User: My target is a quercetin dioxygenase-like cupin family protein from Actinomycetes, and I have a 65-residue minibinder design for it.

Target: MTEKTTSPVATGTTDWTPRDGAAPQAQRLLSGSGLTMVRISFRRGQILDEHRAPGPIFVQCLSGDIELDVDTSAGRETHRLPAGSVLHIEGSLRHRLTATDDSVVQVVLHRNVSGPAPS

Starting design: NDDDNRWYPLKYSFMFDGKKIKVTALINKKGDVIASFKKKVSDEVIEEAKRAARIFYLLIYEPLQ

Co-folded model of the target and the binder:
């Protein structure tokens, strides 16, 4: 939990590293102060089914094409994320990702930070 | 008995062979998974459920660590 005290700089890569089966491949690329970054590699047709994150998340489709469903207080929204697209989801909203093509997605997950940081 | 041995609850689903499979599971930091299902499932479904659990742990619980 004190990763920033070892090195002030963290790196990672966003290679497409697919796996067969129902679920996509997911891997933590790095942890830094205030965030964790995860790469998710999908084969076409794979689904990361409905779940919620404890905090806000940023999603970027780096290659391929992702359909993201999110449940909001106003109803379910479906967002298309072709390569280059970004999306922000507030914490606790139920969402689902479906790959309509072989895809690489990176997700930045908020971590607890000290003080009156962004909520 | 420390944080490294703590078990975290998960409730999730995944799609297998065109069907939604609902899972109730416990997972620890080592990636060990204890999964329960409403109906008897194949060994292949059990292994896919464990892989899904590890993904959801990474997305749900690791940010809280």

How does the binder sit?

Model: Every structure and outcome here is a computed view of the interface, not a laboratory measurement.

The binder's first helix supplies most of the contact. Its Ile55, Phe56, Leu58 and Leu59 cover a target surface that includes Pro24, Ala26, Val38, Leu48, His51 and Leu109, and its Pro63 and Leu64 rest on target Leu109 and Pro54. Binder Glu48 and Glu62 form salt bridges with target Arg19 and Arg28 respectively, and binder Arg51 also lies against Arg19. Along the binder's first strand, Ser13 hydrogen-bonds to target Asp49, while Phe14 and Met15 meet target Ala22 and Ile47.

User: Characterise the outcome of swapping binder Phe14 to His and Phe56 to Met.

Model: Predicted binding is greatly impaired. In the starting design, Phe14 rests on target Ala22, and Phe56 on target Leu48 and His51. With both swaps, the binder cannot be placed reliably, so there are no new contacts to read. His is more polar than Phe and Met lacks its flat ring, so either could be responsible. The starting design remains the running best.

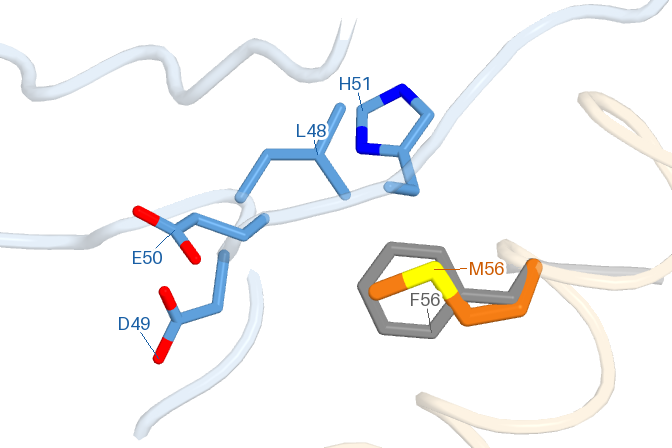
Phe56 to Met beside target Leu48, Asp49, Glu50 and His51, with the old side chain gray, the new one orange and target residues blue. Dashes in these pictures mark polar contacts in a single prediction; some don't hold up in repeat predictions, and the text doesn't count them.

User: Is Phe56 to Tyr alone expected to keep, gain or lose binding?

Model: It is expected to lose binding, so Phe stays. Tyr still lies against target Leu48 and His51 and adds a hydrogen bond to the backbone of target Asp49. Elsewhere, binder Glu48 gains one to the backbone of target Ala23, but binder Met15 leaves target Ile47. The new bonds may not repay that lost packing and the cost of taking a hydroxyl out of water.

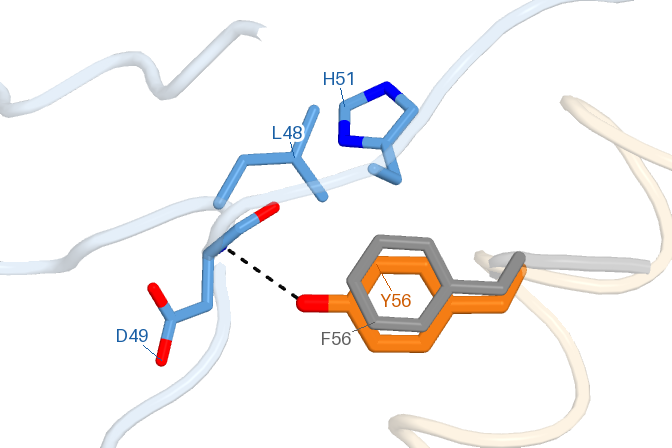
Phe56 to Tyr, with target Leu48, Asp49 and His51.

User: Would you expect Met15 to Ile with Lys20 to Arg to help the binder engage?

Model: Yes, the pair is predicted to help. Ile15 keeps the contact Met had with target Ile47. On the binder's second strand, Lys20 only grazes target Asp49, whereas Arg20 forms a salt bridge with it, despite approaching the positive target Arg96. That bridge is a plausible source of the gain, though neither swap is tested alone. This design becomes the running best, and both swaps carry forward.

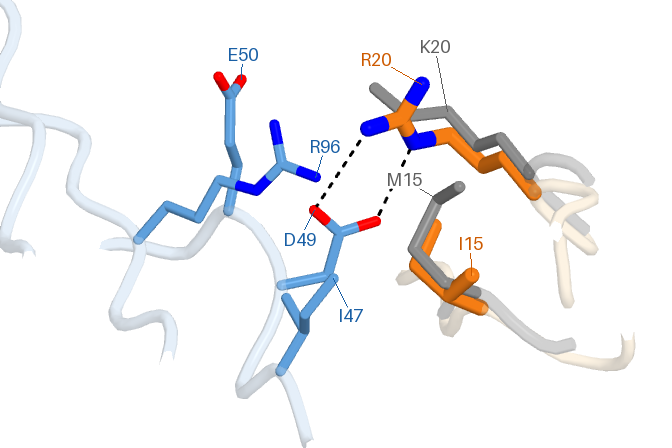
Met15 to Ile and Lys20 to Arg, with target Ile47, Asp49, Glu50 and Arg96.

User: What is the outcome of Lys29 to Arg with Leu58 to Met?

Model: Predicted binding is essentially unchanged, and neither swap is kept. Binder position 29 is in a loop and makes no lasting target contact with either side chain. In the helix, Met58 covers target Ala26, Gln27, Arg28 and Val38 just as Leu does, suggesting that a flexible hydrophobic side chain of similar size can stand in.

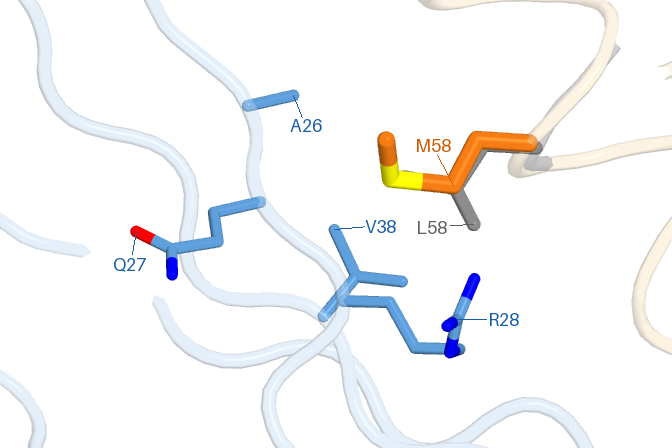
Leu58 to Met, with target Ala26, Gln27, Arg28 and Val38.

User: Should Leu58 to Phe with Glu62 to Ala keep, gain or lose binding?

Model: A large loss is predicted, and the running best stands. Where Leu58 sits snugly, Phe only skims target Ala26, Arg28, Val38 and Leu109, and binder Leu59 loses target Val38. Ala62 meets target Thr36 but gives up the negative charge near target Arg28, which Glu62 only brushes in the running best. The rigid ring may fit poorly, but its effect cannot be separated from that of the missing charge.

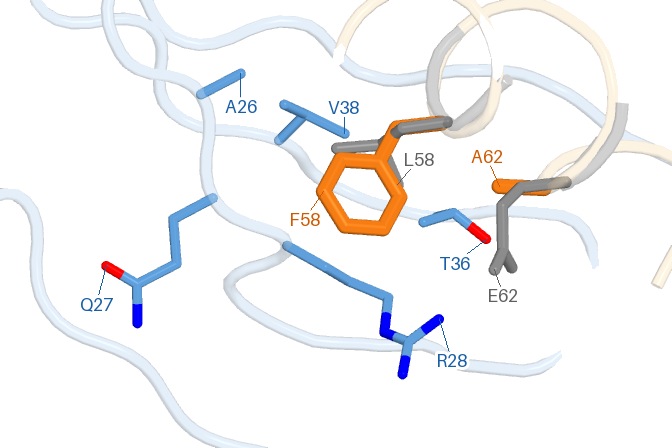
Leu58 to Phe and Glu62 to Ala, with target Ala26, Gln27, Arg28, Thr36 and Val38.

User: Would Ser13 to Ala with Leu59 to Trp help engagement?

Model: No, they are predicted to hinder it severely, and both are dropped. Ala13 cannot make serine's hydrogen bond to target Asp49. Trp59 leaves target Val38, reaches target Ile40, Ala53 and Val107, and hydrogen-bonds to target His51 and His95. Binder Glu48 and Ile55 also gain contacts, but binder Leu58 comes away from target Ala26, Gln27 and Arg28. The bulky ring may win contacts at its neighbour's expense, although the lost serine bond could matter too.

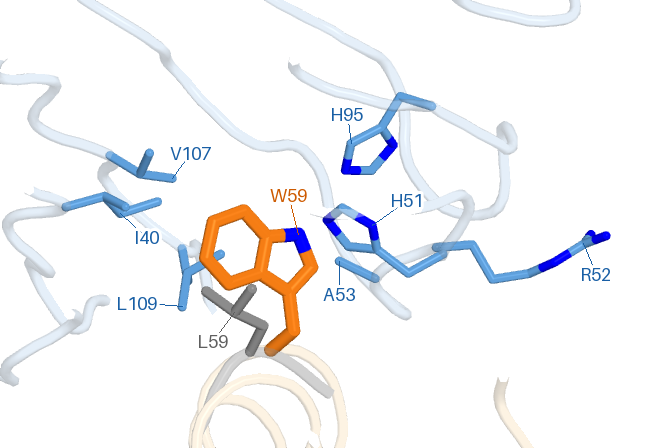
Leu59 to Trp, with target Ile40, His51, Ala53, His95, Val107 and Leu109.

User: Characterise the outcome of Ser13 to Glu.

Model: Modelled binding is greatly impaired, so Ser stays. Its hydrogen bond to target Asp49 gives way to a carboxylate close to that same acidic residue. Repulsion between the negative charges, on top of the lost bond, is the likely reason.

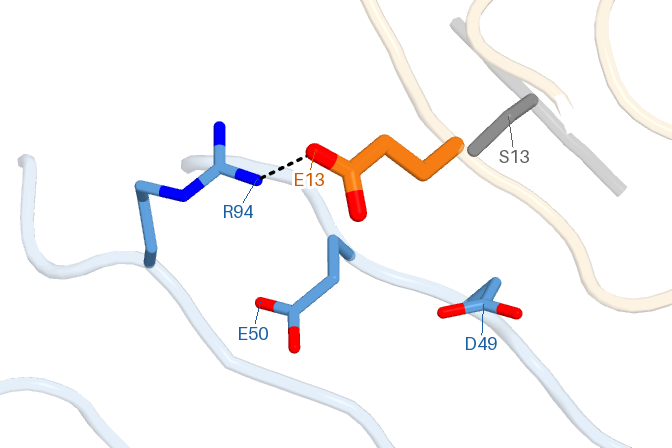
Ser13 to Glu, with target Asp49, Glu50 and Arg94.

User: Is a design with Phe14 to Trp and Glu48 to Asp likely to keep, gain or lose binding?

Model: It is predicted to lose heavily and is set aside. Trp14 keeps the contact with target Ala22 and extends to Ala23. Asp48, like Glu, hydrogen-bonds to the backbone of target Ala22, and it also rests against that residue. These contacts do not explain the drop, which could come from the larger ring, the shorter acid or both.

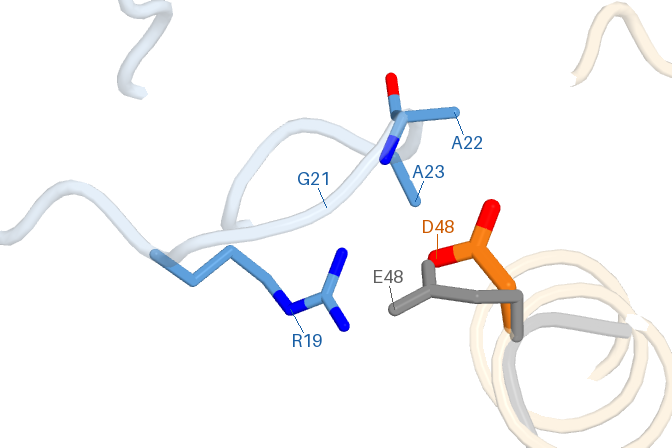
Glu48 to Asp, with target Arg19, Gly21, Ala22 and Ala23.

User: Would you expect Glu48 to Met with Ile60 to Met to help?

Model: No, predicted engagement is far poorer, and the running best holds. Before the swaps, Glu48 bonds to the backbone of target Ala22, and Ile60 lightly touches target Arg52 and Pro54. Afterwards, no dependable bound arrangement emerges. Met cannot reproduce the carboxylate's hydrogen bonding, which may matter, but the swap at position 60 could contribute as well.

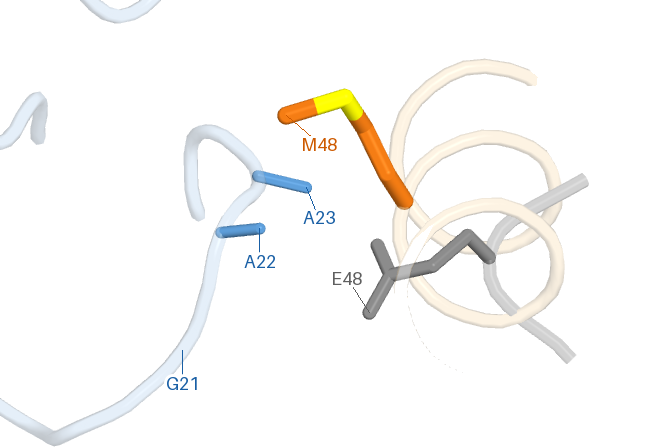
Glu48 to Met, with target Gly21, Ala22 and Ala23.

User: How does binding fare with Ser13 to Tyr?

Model: It is impaired in the prediction, so Ser stays again. Tyr leans on target Asp49 without hydrogen-bonding to it, and binder Leu58 loses contact with target Arg28. Tyr has a hydroxyl too, but holds it much farther from the strand. Together with the Ala and Glu designs, this suggests that the site suits a short hydrogen-bond donor.

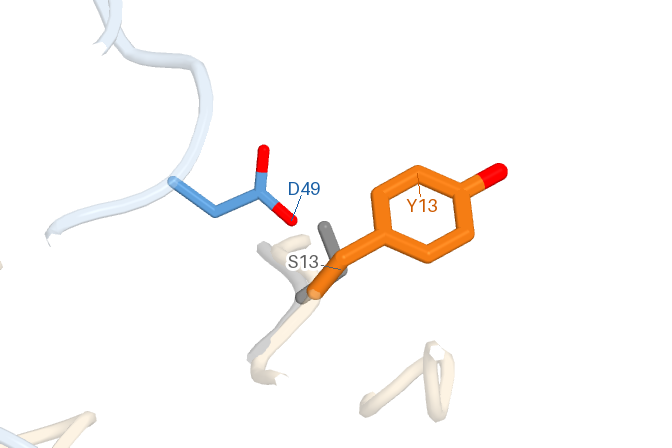
Ser13 to Tyr, with target Asp49.

User: Is Leu58 to Ala expected to keep, gain or lose binding?

Model: It is expected to lose a great deal, and Leu is retained. Leu58 spans target Ala26, Gln27, Arg28 and Val38, whereas with Ala the binder's position becomes uncertain. A methyl group is probably too small to cover that surface. As this swap comes alone, it points to Leu58 as an important part of the interface.

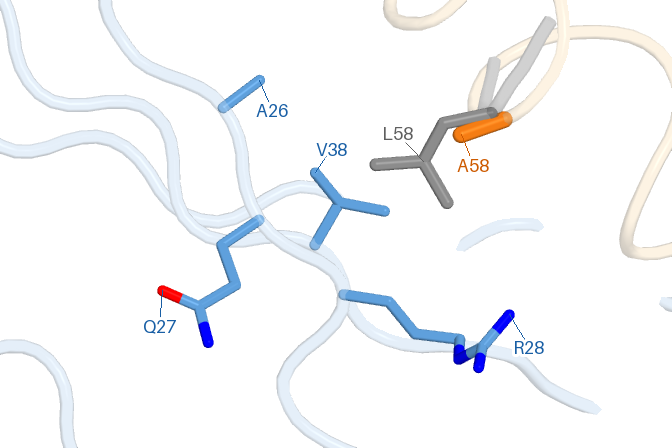
Leu58 to Ala, with target Ala26, Gln27, Arg28 and Val38.

User: Would Pro63 to Leu help the binder engage?

Model: No, it is predicted to hinder engagement, so Pro stays. Near the end of the helix, Pro63 rests on target Leu109. Leu keeps that contact and adds target Leu35 and His110, so the contacts alone do not account for the decline. Proline's constrained backbone may help shape this end of the binder.

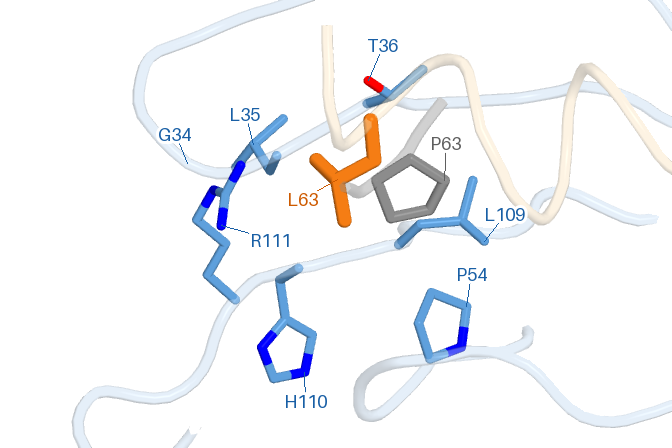
Pro63 to Leu, with target Leu35, Pro54, Leu109 and His110 among the surrounding residues.

User: Characterise the outcome of Ile60 to Leu.

Model: Predicted binding is impaired, and Ile is retained. From the helix, Ile60 grazes target Arg52 and Pro54, and Leu grazes those plus Ala53. The side chains have the same size and differ in branching, and such faint contacts offer no clear explanation.

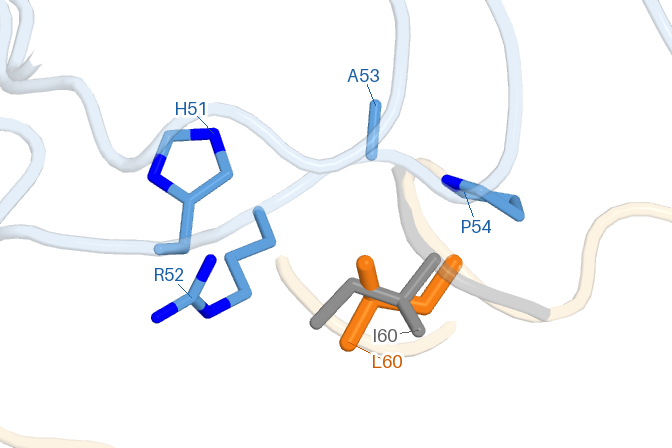
Ile60 to Leu, with target His51, Arg52, Ala53 and Pro54.

User: Should Lys29 to Pro keep, gain or lose binding?

Model: It is expected to keep about the same binding. Neither residue settles against the target, and the binder's loop appears to tolerate even proline's restricted geometry. With no advantage, the swap is not carried forward.

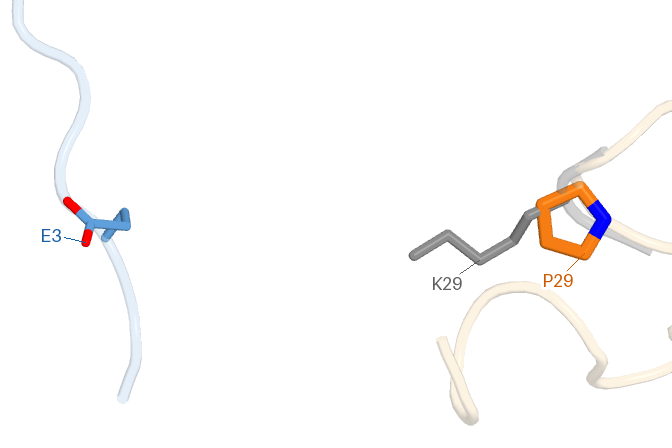
Lys29 to Pro, with target Glu3.

User: Would you expect Lys30 to Arg to help?

Model: No, predicted engagement seems unaffected, and the running best stays. The swap preserves the positive charge at a loop position that has no persistent target contact before or after.

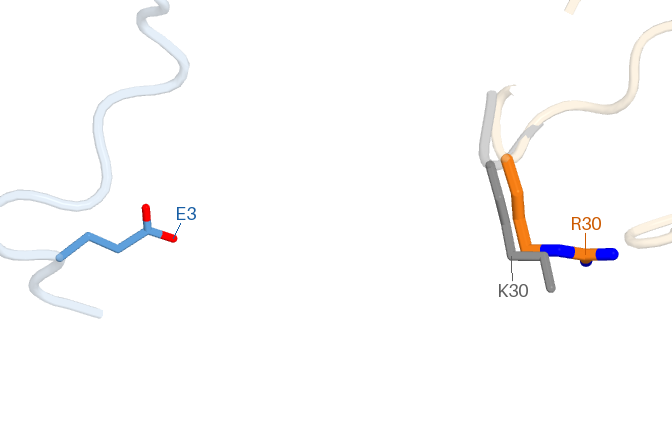
Lys30 to Arg, with target Glu3.

User: What is the outcome of Arg51 to Val?

Model: Predicted binding is improved, and this design becomes the running best. In the helix, Arg51 lies against target Arg19, bringing positive charges together. Val keeps the contact without the charge, and binder Glu48 gains a hydrogen bond to the backbone of target Ala23. Relief of repulsion is the likelier cause, since that bond also appears in designs that fare worse.

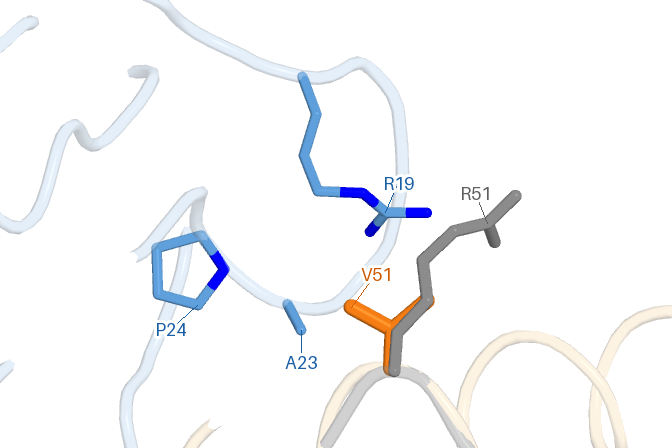
Arg51 to Val, with target Arg19, Ala23 and Pro24.

User: Which design is best overall?

Model: The one combining Met15 to Ile, Lys20 to Arg and Arg51 to Val. Its predicted binding is far better than the starting design's, and its interface is modelled with confidence.

Final design: NDDDNRWYPLKYSFIFDGKRIKVTALINKKGDVIASFKKKVSDEVIEEAKVAARIFYLLIYEPLQ

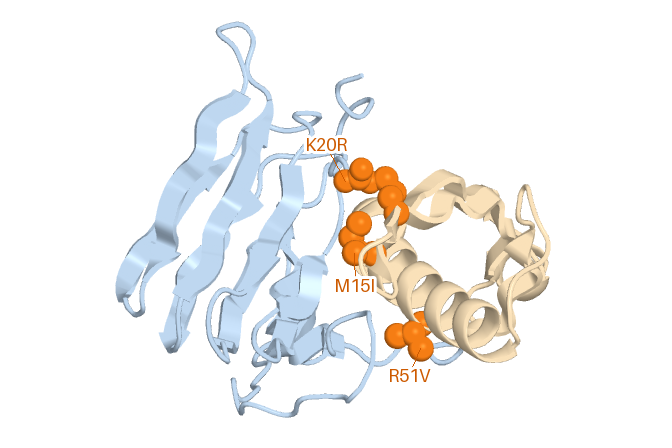
The whole final complex, with the target pale blue, the binder pale orange and the side chains that differ from the start as orange spheres.

User: What does this target want from a binder?

Model: The predictions favor a hydrophobic helix face of Ile55, Phe56, Leu58 and Leu59. Binder position 58 suits a medium-sized side chain, Leu or Met, and position 56 does better with Phe than Tyr. Ile60 and Pro63 are each preferred to Leu.

Around that face, they favor matching the target's charges. Target Asp49 pairs with a small donor at binder position 13 and with Arg at 20, which arrives alongside Ile15. Target Arg19 pairs with binder Glu48 and an uncharged Val51, and target Arg28 with binder Glu62.

They argue against an acid or a large ring at binder position 13, Arg at 51 and a tiny side chain at 58. Phe58, Trp59 and replacements for Phe14 or Glu48 also look unfavorable, though that evidence comes only from paired swaps. The loop swaps at 29 and 30 make little difference. Above all, the predictions favor preserving the helix's fit over adding contacts with bulkier side chains.